Reading antibody substitutions against a BFD domain protein

The target is the BFD domain protein, a (2Fe-2S)-binding domain protein from Dethiosulfovibrio, possibly shown here as a single domain.

Target sequence: MEDWKKAPQDTVVCESCNMTKRDVVKALASGAETVEDVIAAASGQSDRCDCKEDVQAIIDAYLPSIKSMKSGCCCKGDCC

Starting antibody Fv, with heavy (HC) and light (LC) chains each numbered sequentially: VH: QVQLQESGPGLVKPSQTLSLTCTVSAYSGDDFYFDNWIRQHPGKGLEWIGYINFWGRTYYNPSLKSRVTISRDTSKNQFSLKLSSVTAADTAVYYCARQDFLDPRISWGQGTTLTVSS VL: DIQMTQSPSSLSASVGDRVTITCRASQNINSELAWYQQKPGKVPKPLIYSASSLQSGVPSRFSGSGSGTDFTLTISSLQPEDVATYFCHQLEFSSQTFGAGTKLELK

Predicted starting complex, target first:
Amino acid sequence: MEDWKKAPQDTVVCESCNMTKRDVVKALASGAETVEDVIAAASGQSDRCDCKEDVQAIIDAYLPSIKSMKSGCCCKGDCC
Amino acid sequence: QVQLQESGPGLVKPSQTLSLTCTVSAYSGDDFYFDNWIRQHPGKGLEWIGYINFWGRTYYNPSLKSRVTISRDTSKNQFSLKLSSVTAADTAVYYCARQDFLDPRISWGQGTTLTVSS
Amino acid sequence: DIQMTQSPSSLSASVGDRVTITCRASQNINSELAWYQQKPGKVPKPLIYSASSLQSGVPSRFSGSGSGTDFTLTISSLQPEDVATYFCHQLEFSSQTFGAGTKLELK
Repeated sequence: MEDWKKAPQDTVVCESCNMTKRDVVKALASGAETVEDVIAAASGQSDRCDCKEDVQAIIDAYLPSIKSMKSGCCCKGDCC
Repeated sequence: QVQLQESGPGLVKPSQTLSLTCTVSAYSGDDFYFDNWIRQHPGKGLEWIGYINFWGRTYYNPSLKSRVTISRDTSKNQFSLKLSSVTAADTAVYYCARQDFLDPRISWGQGTTLTVSS
Repeated sequence: DIQMTQSPSSLSASVGDRVTITCRASQNINSELAWYQQKPGKVPKPLIYSASSLQSGVPSRFSGSGSGTDFTLTISSLQPEDVATYFCHQLEFSSQTFGAGTKLELK
């Protein structure tokens, strides 16, 4: 599994949906929390994306940090 | 590519509220960032004042927290610092800085000198 | 709060010398450390981000290393234009902190 935190923001995650790492993280920042919600927010469609494993890996890498920052917690040691 | 520029009064009297604005250009949209205020007293090191993040959450240096307000006006691509009840100890160069969340780089403004004097 | 202990506080070196400046964090900050160069009357100039990544346009004689609590900025061969004060900056925690600085002078 690639380290998605080190990947460039324009790295293509899903060619079938024309979706990049930036698109996935923007969806998370806007409130998406699941693969399905990310795909819906980032691509405007749908069940046709065949990249769910990579999208889930990005969610796992970023969603905890995003939730912490939105709630006002944001750091190891003094945040949620 | 992103450019930040501080603006403010240059001189403030003791007990007044200092108000500074940072204008961000050449960068806009949905990117995730932390907009910081940092200051440097004459001949001294850097002191972080606080930030406002993309979601509008603020964090302040505990030593200044009771006097600091940081806010954002996204329609003008600006963020601002208010520091109340200033004294001569608040005389410093004030910098604004933007830190991207996804690209861990920081862009600094030019700095603006603020003097607190009777 | 994280304390950043930067050493030495000042240092004199000759052109061509290898220069090493260190920062120690009071807690694990992973690789969330930046290095800056500041000349008198100028804004801090970013040199290194993420502990070891060289900022674009920074000469290759600058390098950063370390993770966790111990970090090093190295200038492999000092040049006259490298006379400045150098700061480290931790960004792992909400309450960000800077090292006190290292003033680098020519001998």

Every structure and binding outcome here is computed rather than measured.

Q: Should I prioritize HC Y59R with HC L102E when choosing which binders to make?

A: No, predicted binding falls below the baseline, the best design so far. In CDR-H2, Y59 rests against target G72 and C74, while L102 in CDR-H3 meets target Q9, V25 and Y62. The mutant cannot be placed reliably. Putting charges on these largely nonpolar surfaces may be costly, but either substitution could be responsible.

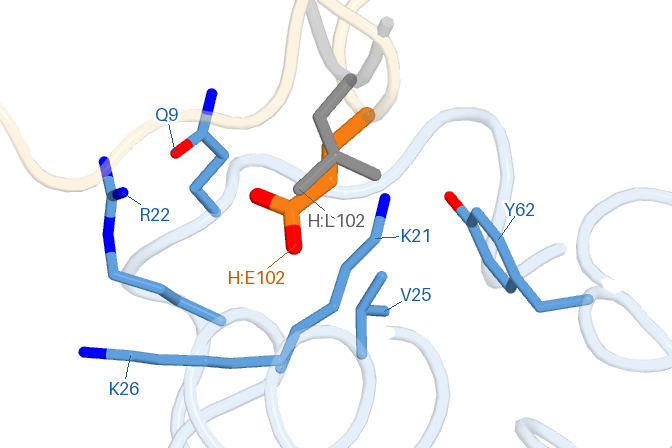
HC L102E near target Q9, V25 and Y62, with the old side chain gray, the new one orange and target residues blue. In every panel, a dashed line is a polar contact in that particular model; the text counts only contacts that most of the models share.

Q: Tell me plainly, does HC R57S help or harm binding?

A: Neither, really, in the prediction. R57 in CDR-H2 lies along target K70, S71 and G72 and hydrogen-bonds to the S71 backbone. Serine bonds to the target's M69 backbone instead, which may compensate for its shorter reach. The baseline stays.

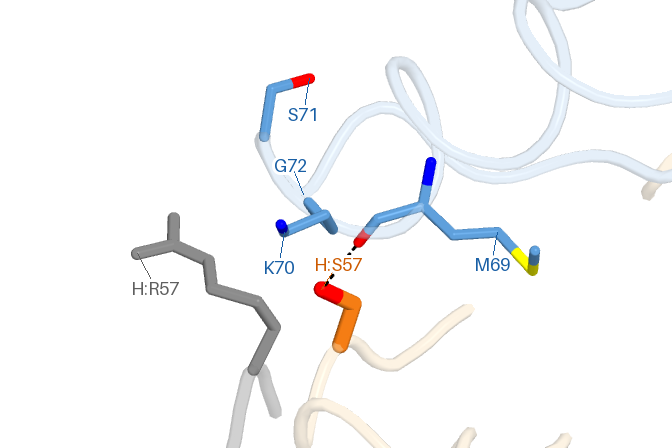
HC R57S beside target M69, K70, S71 and G72.

Q: After HC Y59R with LC S94F, does the binder attach better?

A: No, it is expected to attach about as before. Arginine only grazes target G72 and C73, whereas the CDR-L3 phenylalanine reaches target S68 and M69, with which serine had no steady contact. A gain may offset a loss. Y59R can evidently be accommodated, casting some suspicion on HC L102E in the first mutant. Neither substitution is kept.

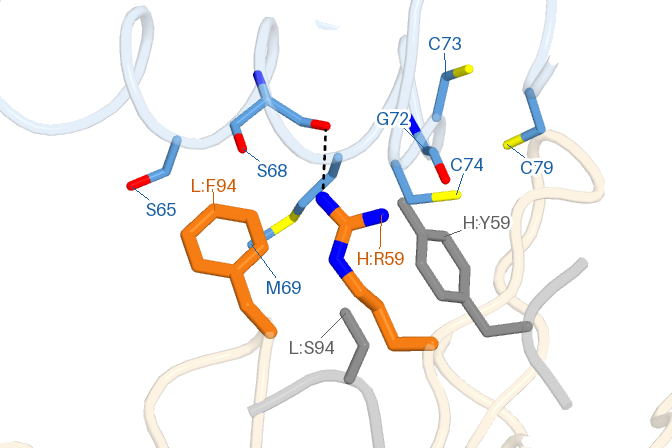
HC Y59R and LC S94F with target S68, M69, G72 and C73.

Q: Should I prioritize HC D30K with HC F101Q?

A: No, modelled binding falls. D30 in CDR-H1 has no steady partner, but F101 in CDR-H3 sits against target Y62, I66 and M69. No dependable pose emerges for the mutant. Glutamine probably suits that hydrophobic helical patch poorly, though the added lysine could also matter.

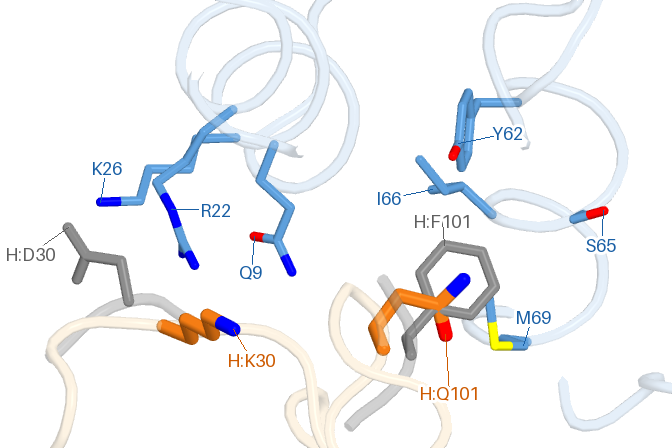
HC F101Q and D30K, laid onto the earlier design's pose, near target R22, K26, Y62, I66 and M69.

Q: Does HC F101K help or harm?

A: It harms predicted binding. The ring that covers target Y62, I66 and M69 becomes a flexible, charged chain, and the model finds no convincing placement. This substitution stands alone, so it supports the inference that the patch needs a hydrophobic partner.

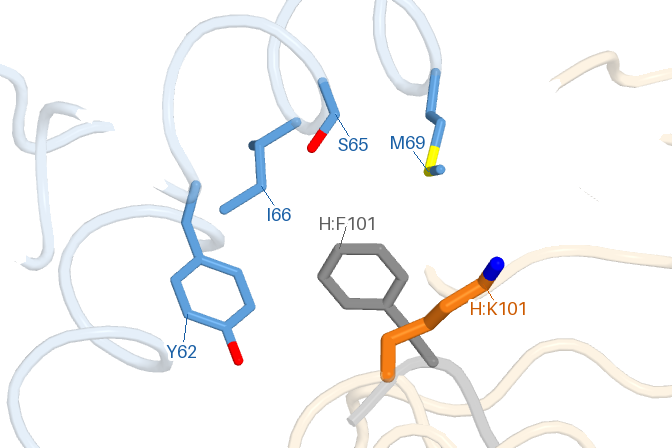
HC F101K beside target Y62, S65, I66 and M69.

Q: Could you say whether LC N30D with LC F93K makes the binder attach better?

A: No, computed binding is about the same. Neither position, in CDR-L1 and CDR-L3 respectively, holds steady contact before or after, which probably explains why charges are tolerated. HC L102 picks up target R22, as it does in other neutral mutants. The baseline stays.

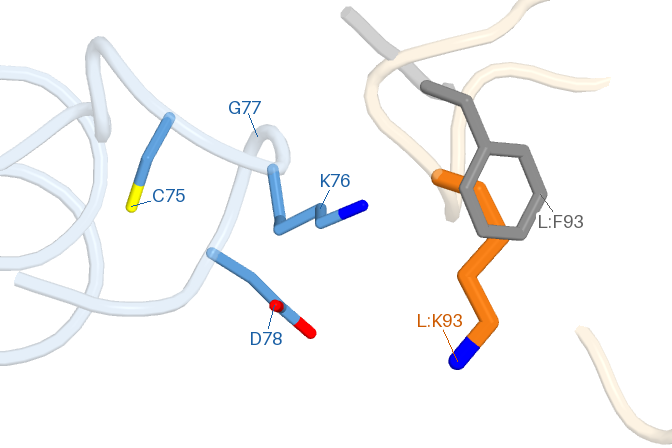
LC F93K near target C75, K76, G77 and D78.

Q: Is HC F101K with LC E92Y worth prioritizing?

A: No, binding is predicted to fall. E92 in CDR-L3 has no steady contact to lose, but the ring facing target Y62, I66 and M69 is gone again, and the pose is uncertain. Whatever tyrosine does alone, it does not rescue F101K.

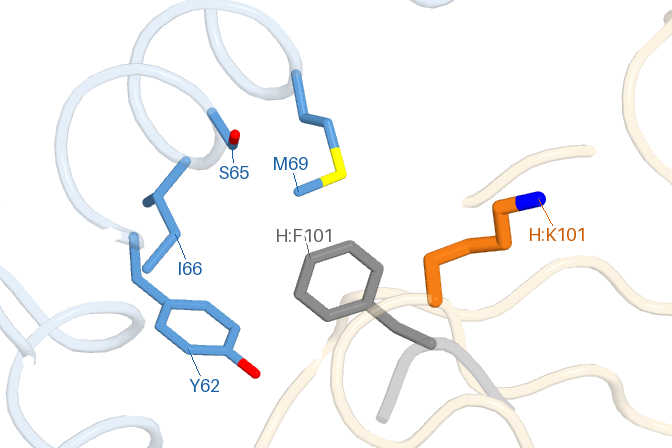
HC F101K with target Y62, S65, I66 and M69.

Q: Plainly, does HC F32D with HC N53Y help or harm?

A: It harms binding in the model, which yields no trustworthy pose. F32 in CDR-H1 lies against target V25, K26 and A29, and N53 in CDR-H2 hydrogen-bonds to the target's M69 backbone. Aspartate removes nonpolar surface and tyrosine replaces a compact amide, so either could explain the decline.

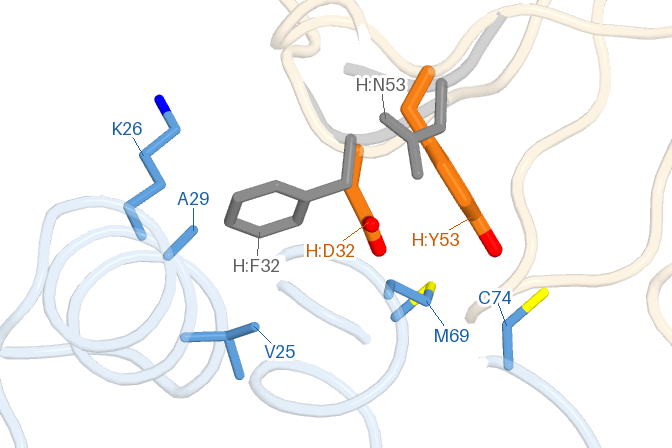
HC F32D and N53Y, laid onto the earlier design's pose, near target V25, K26, A29 and M69.

Q: Does the binder attach better after HC D31N with HC L102M?

A: No, predicted attachment is about as before. Neutralizing D31 in CDR-H1 removes its salt bridge with target R22. Methionine keeps leucine's contact with target V25, trades Q9 and Y62 for R22, and hydrogen-bonds through backbone to K21. LC F93 also meets target D78. These shifts may balance, and neither substitution is kept.

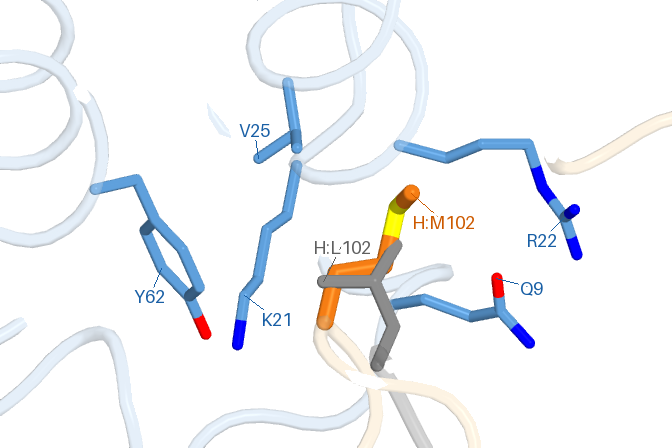
HC L102M among target Q9, K21, R22, V25 and Y62.

Q: Should I prioritize LC S31E with LC S52D?

A: Yes, predicted binding rises, and this becomes the baseline. Neither serine has a steady partner. E31 in CDR-L1 still has none, but D52 in CDR-L2 forms a salt bridge with target K6. HC D103 gains contact with target P8 and the Q9 backbone, and HC L102 with R22. Meanwhile, HC N53 loses its bond to target M69 and HC Y59 leaves C74. Acidic residues plausibly suit this lysine-bearing end of the target, although neither substitution is tested alone.

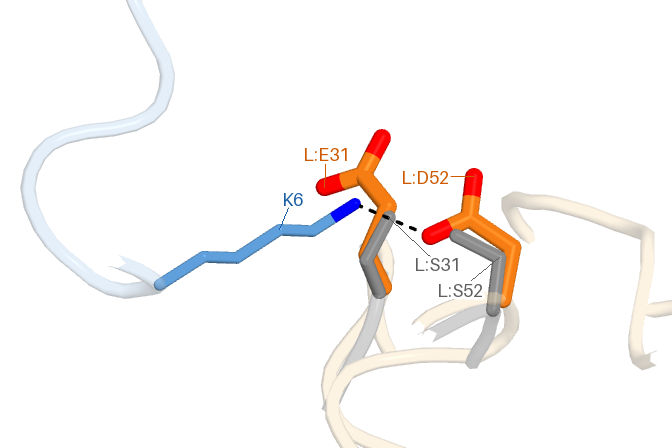
LC S31E and S52D near target K6, with the old binder laid onto the new pose.

Q: Does HC W55F help or harm?

A: It helps, by prediction, and joins the baseline. Both rings at this CDR-H2 position contact target A29, I66, M69 and K70. HC N53 regains its hydrogen bond to the target's M69 backbone, although HC D31 loses a salt bridge with target K26 and LC S50 leaves K6. The smaller ring may let the loop seat better while covering the same hydrophobic surface.

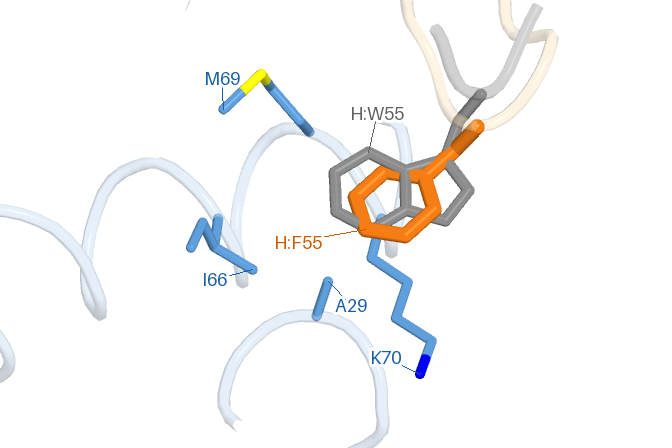
HC W55F against target A29, I66, M69 and K70.

Q: After HC F32H with HC F54Y, does the binder attach better?

A: No, it is expected to attach far less well. Position 32 shifts from target V25 and K26 to K26 and A29, and position 54 in CDR-H2 loses target M69. HC F55 also leaves target A29 and I66, and the HC N53 hydrogen bond disappears. New contacts from HC F101 to target S65 and LC E92 to G77 do not compensate. The more polar rings may unsettle the hydrophobic interface, but their effects cannot be separated.

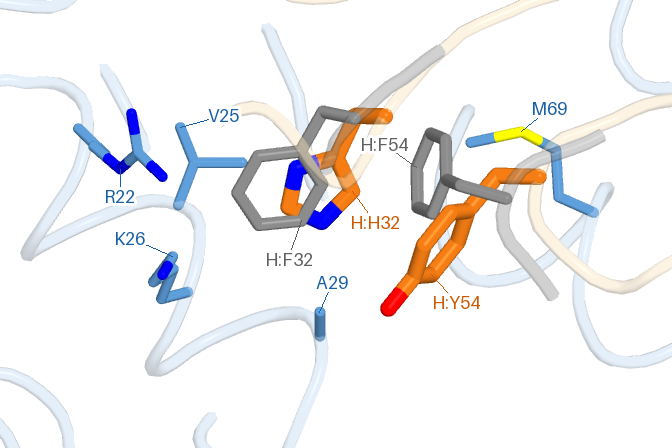
HC F32H and F54Y near target V25, K26, A29 and M69.

Q: Should I prioritize HC F32W?

A: No, computed binding falls steeply. Tryptophan touches target A29 but gives up V25 and K26. Again HC F55 loses target A29 and I66 and HC N53 loses its hydrogen bond, while LC S50 returns to target K6. The larger ring probably displaces its neighbors. Together with the aspartate and histidine mutants, this suggests that both size and nonpolar character matter here.

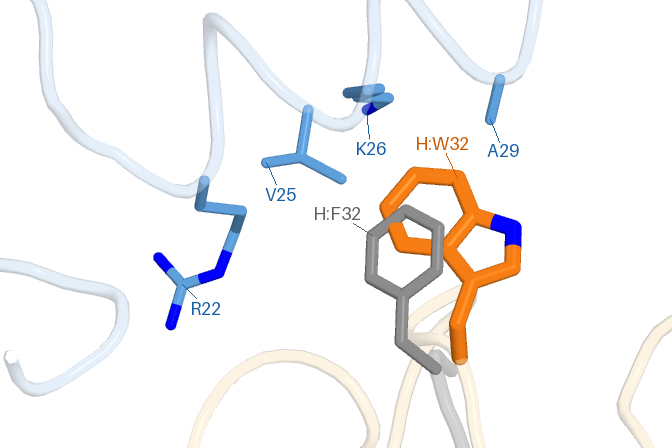
HC F32W beside target R22, V25, K26 and A29.

Q: Tell me whether HC F34L with LC F93L helps or harms.

A: It helps modelled binding, and both substitutions enter the baseline. Leucine 34 in CDR-H1 only brushes target M69, which phenylalanine contacted, and LC position 93 has no steady partner either way. HC N53 now nestles against target M69, and HC F101 reaches S65. Less bulk might let these neighbors settle, but the contacts do not clearly explain the gain or assign it to either substitution.

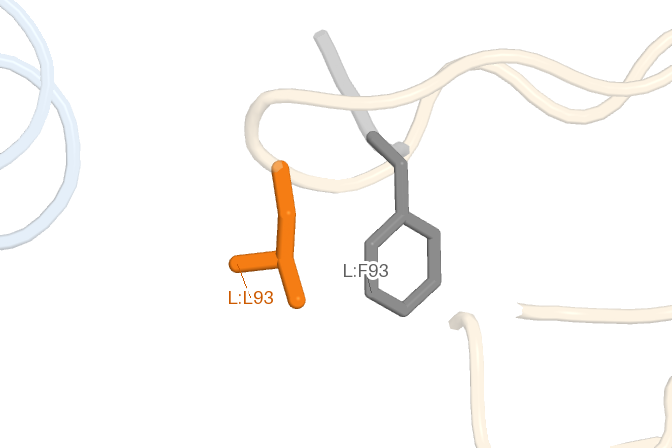
LC F93L, with no target residue close enough to be drawn.

Q: Could you say whether HC G29I with LC S53I improves attachment?

A: No, the prediction is about unchanged. Position 29 in CDR-H1, previously without steady contact, gains a backbone hydrogen bond to target R22. In CDR-L2, isoleucine leans on target K6, which serine only skimmed. These peripheral contacts apparently add little, and the baseline stays.

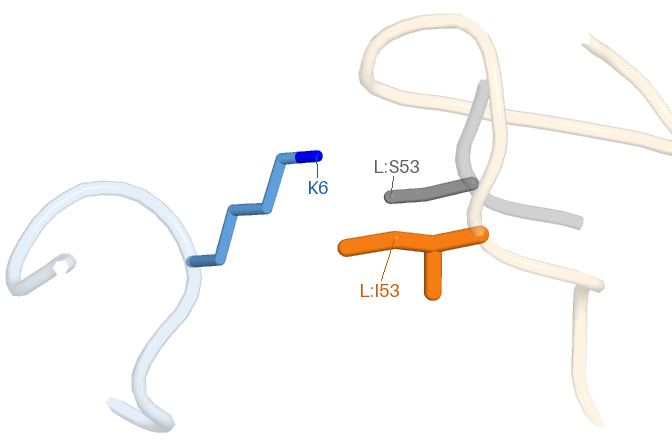
LC S53I beside target K6.

The best design carries HC F34L and W55F with LC S31E, S52D and F93L. It is predicted to bind far better than the start, with moderate confidence in the interface.

Final sequence: VH: QVQLQESGPGLVKPSQTLSLTCTVSAYSGDDFYLDNWIRQHPGKGLEWIGYINFFGRTYYNPSLKSRVTISRDTSKNQFSLKLSSVTAADTAVYYCARQDFLDPRISWGQGTTLTVSS VL: DIQMTQSPSSLSASVGDRVTITCRASQNINEELAWYQQKPGKVPKPLIYSADSLQSGVPSRFSGSGSGTDFTLTISSLQPEDVATYFCHQLELSSQTFGAGTKLELK

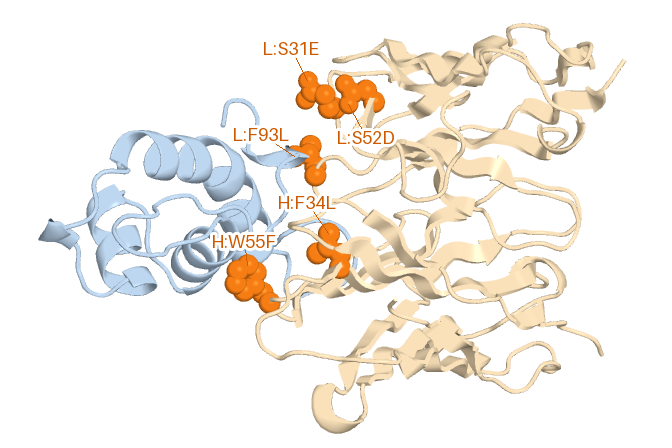
The whole final complex, with the target pale blue, the binder pale orange and side chains that differ from the start as orange spheres.

The predictions favor well-fitted hydrophobic side chains against the target's helices: HC F101 on Y62, I66 and M69, HC F55 on A29, I66 and M69, and HC F32 on V25, K26 and A29. HC F54 adds to the cover of target M69, while leucine or perhaps methionine suits HC 102 beside target V25.

Around this core, the favored design has polar partners. HC N53 hydrogen-bonds to the target's M69 backbone, and HC D100 and D103 to target Q9. Acidic residues meet lysines, with LC D52 at target K6, LC E32 at K5 and HC D30 at K26.

The predictions argue against lysine at HC 101 and tryptophan at HC 32, and prefer phenylalanine to tryptophan at HC 55. Less directly, they warn against polar or charged replacements at HC 32, 54, 101 and 102, and against adding bulk at HC 53.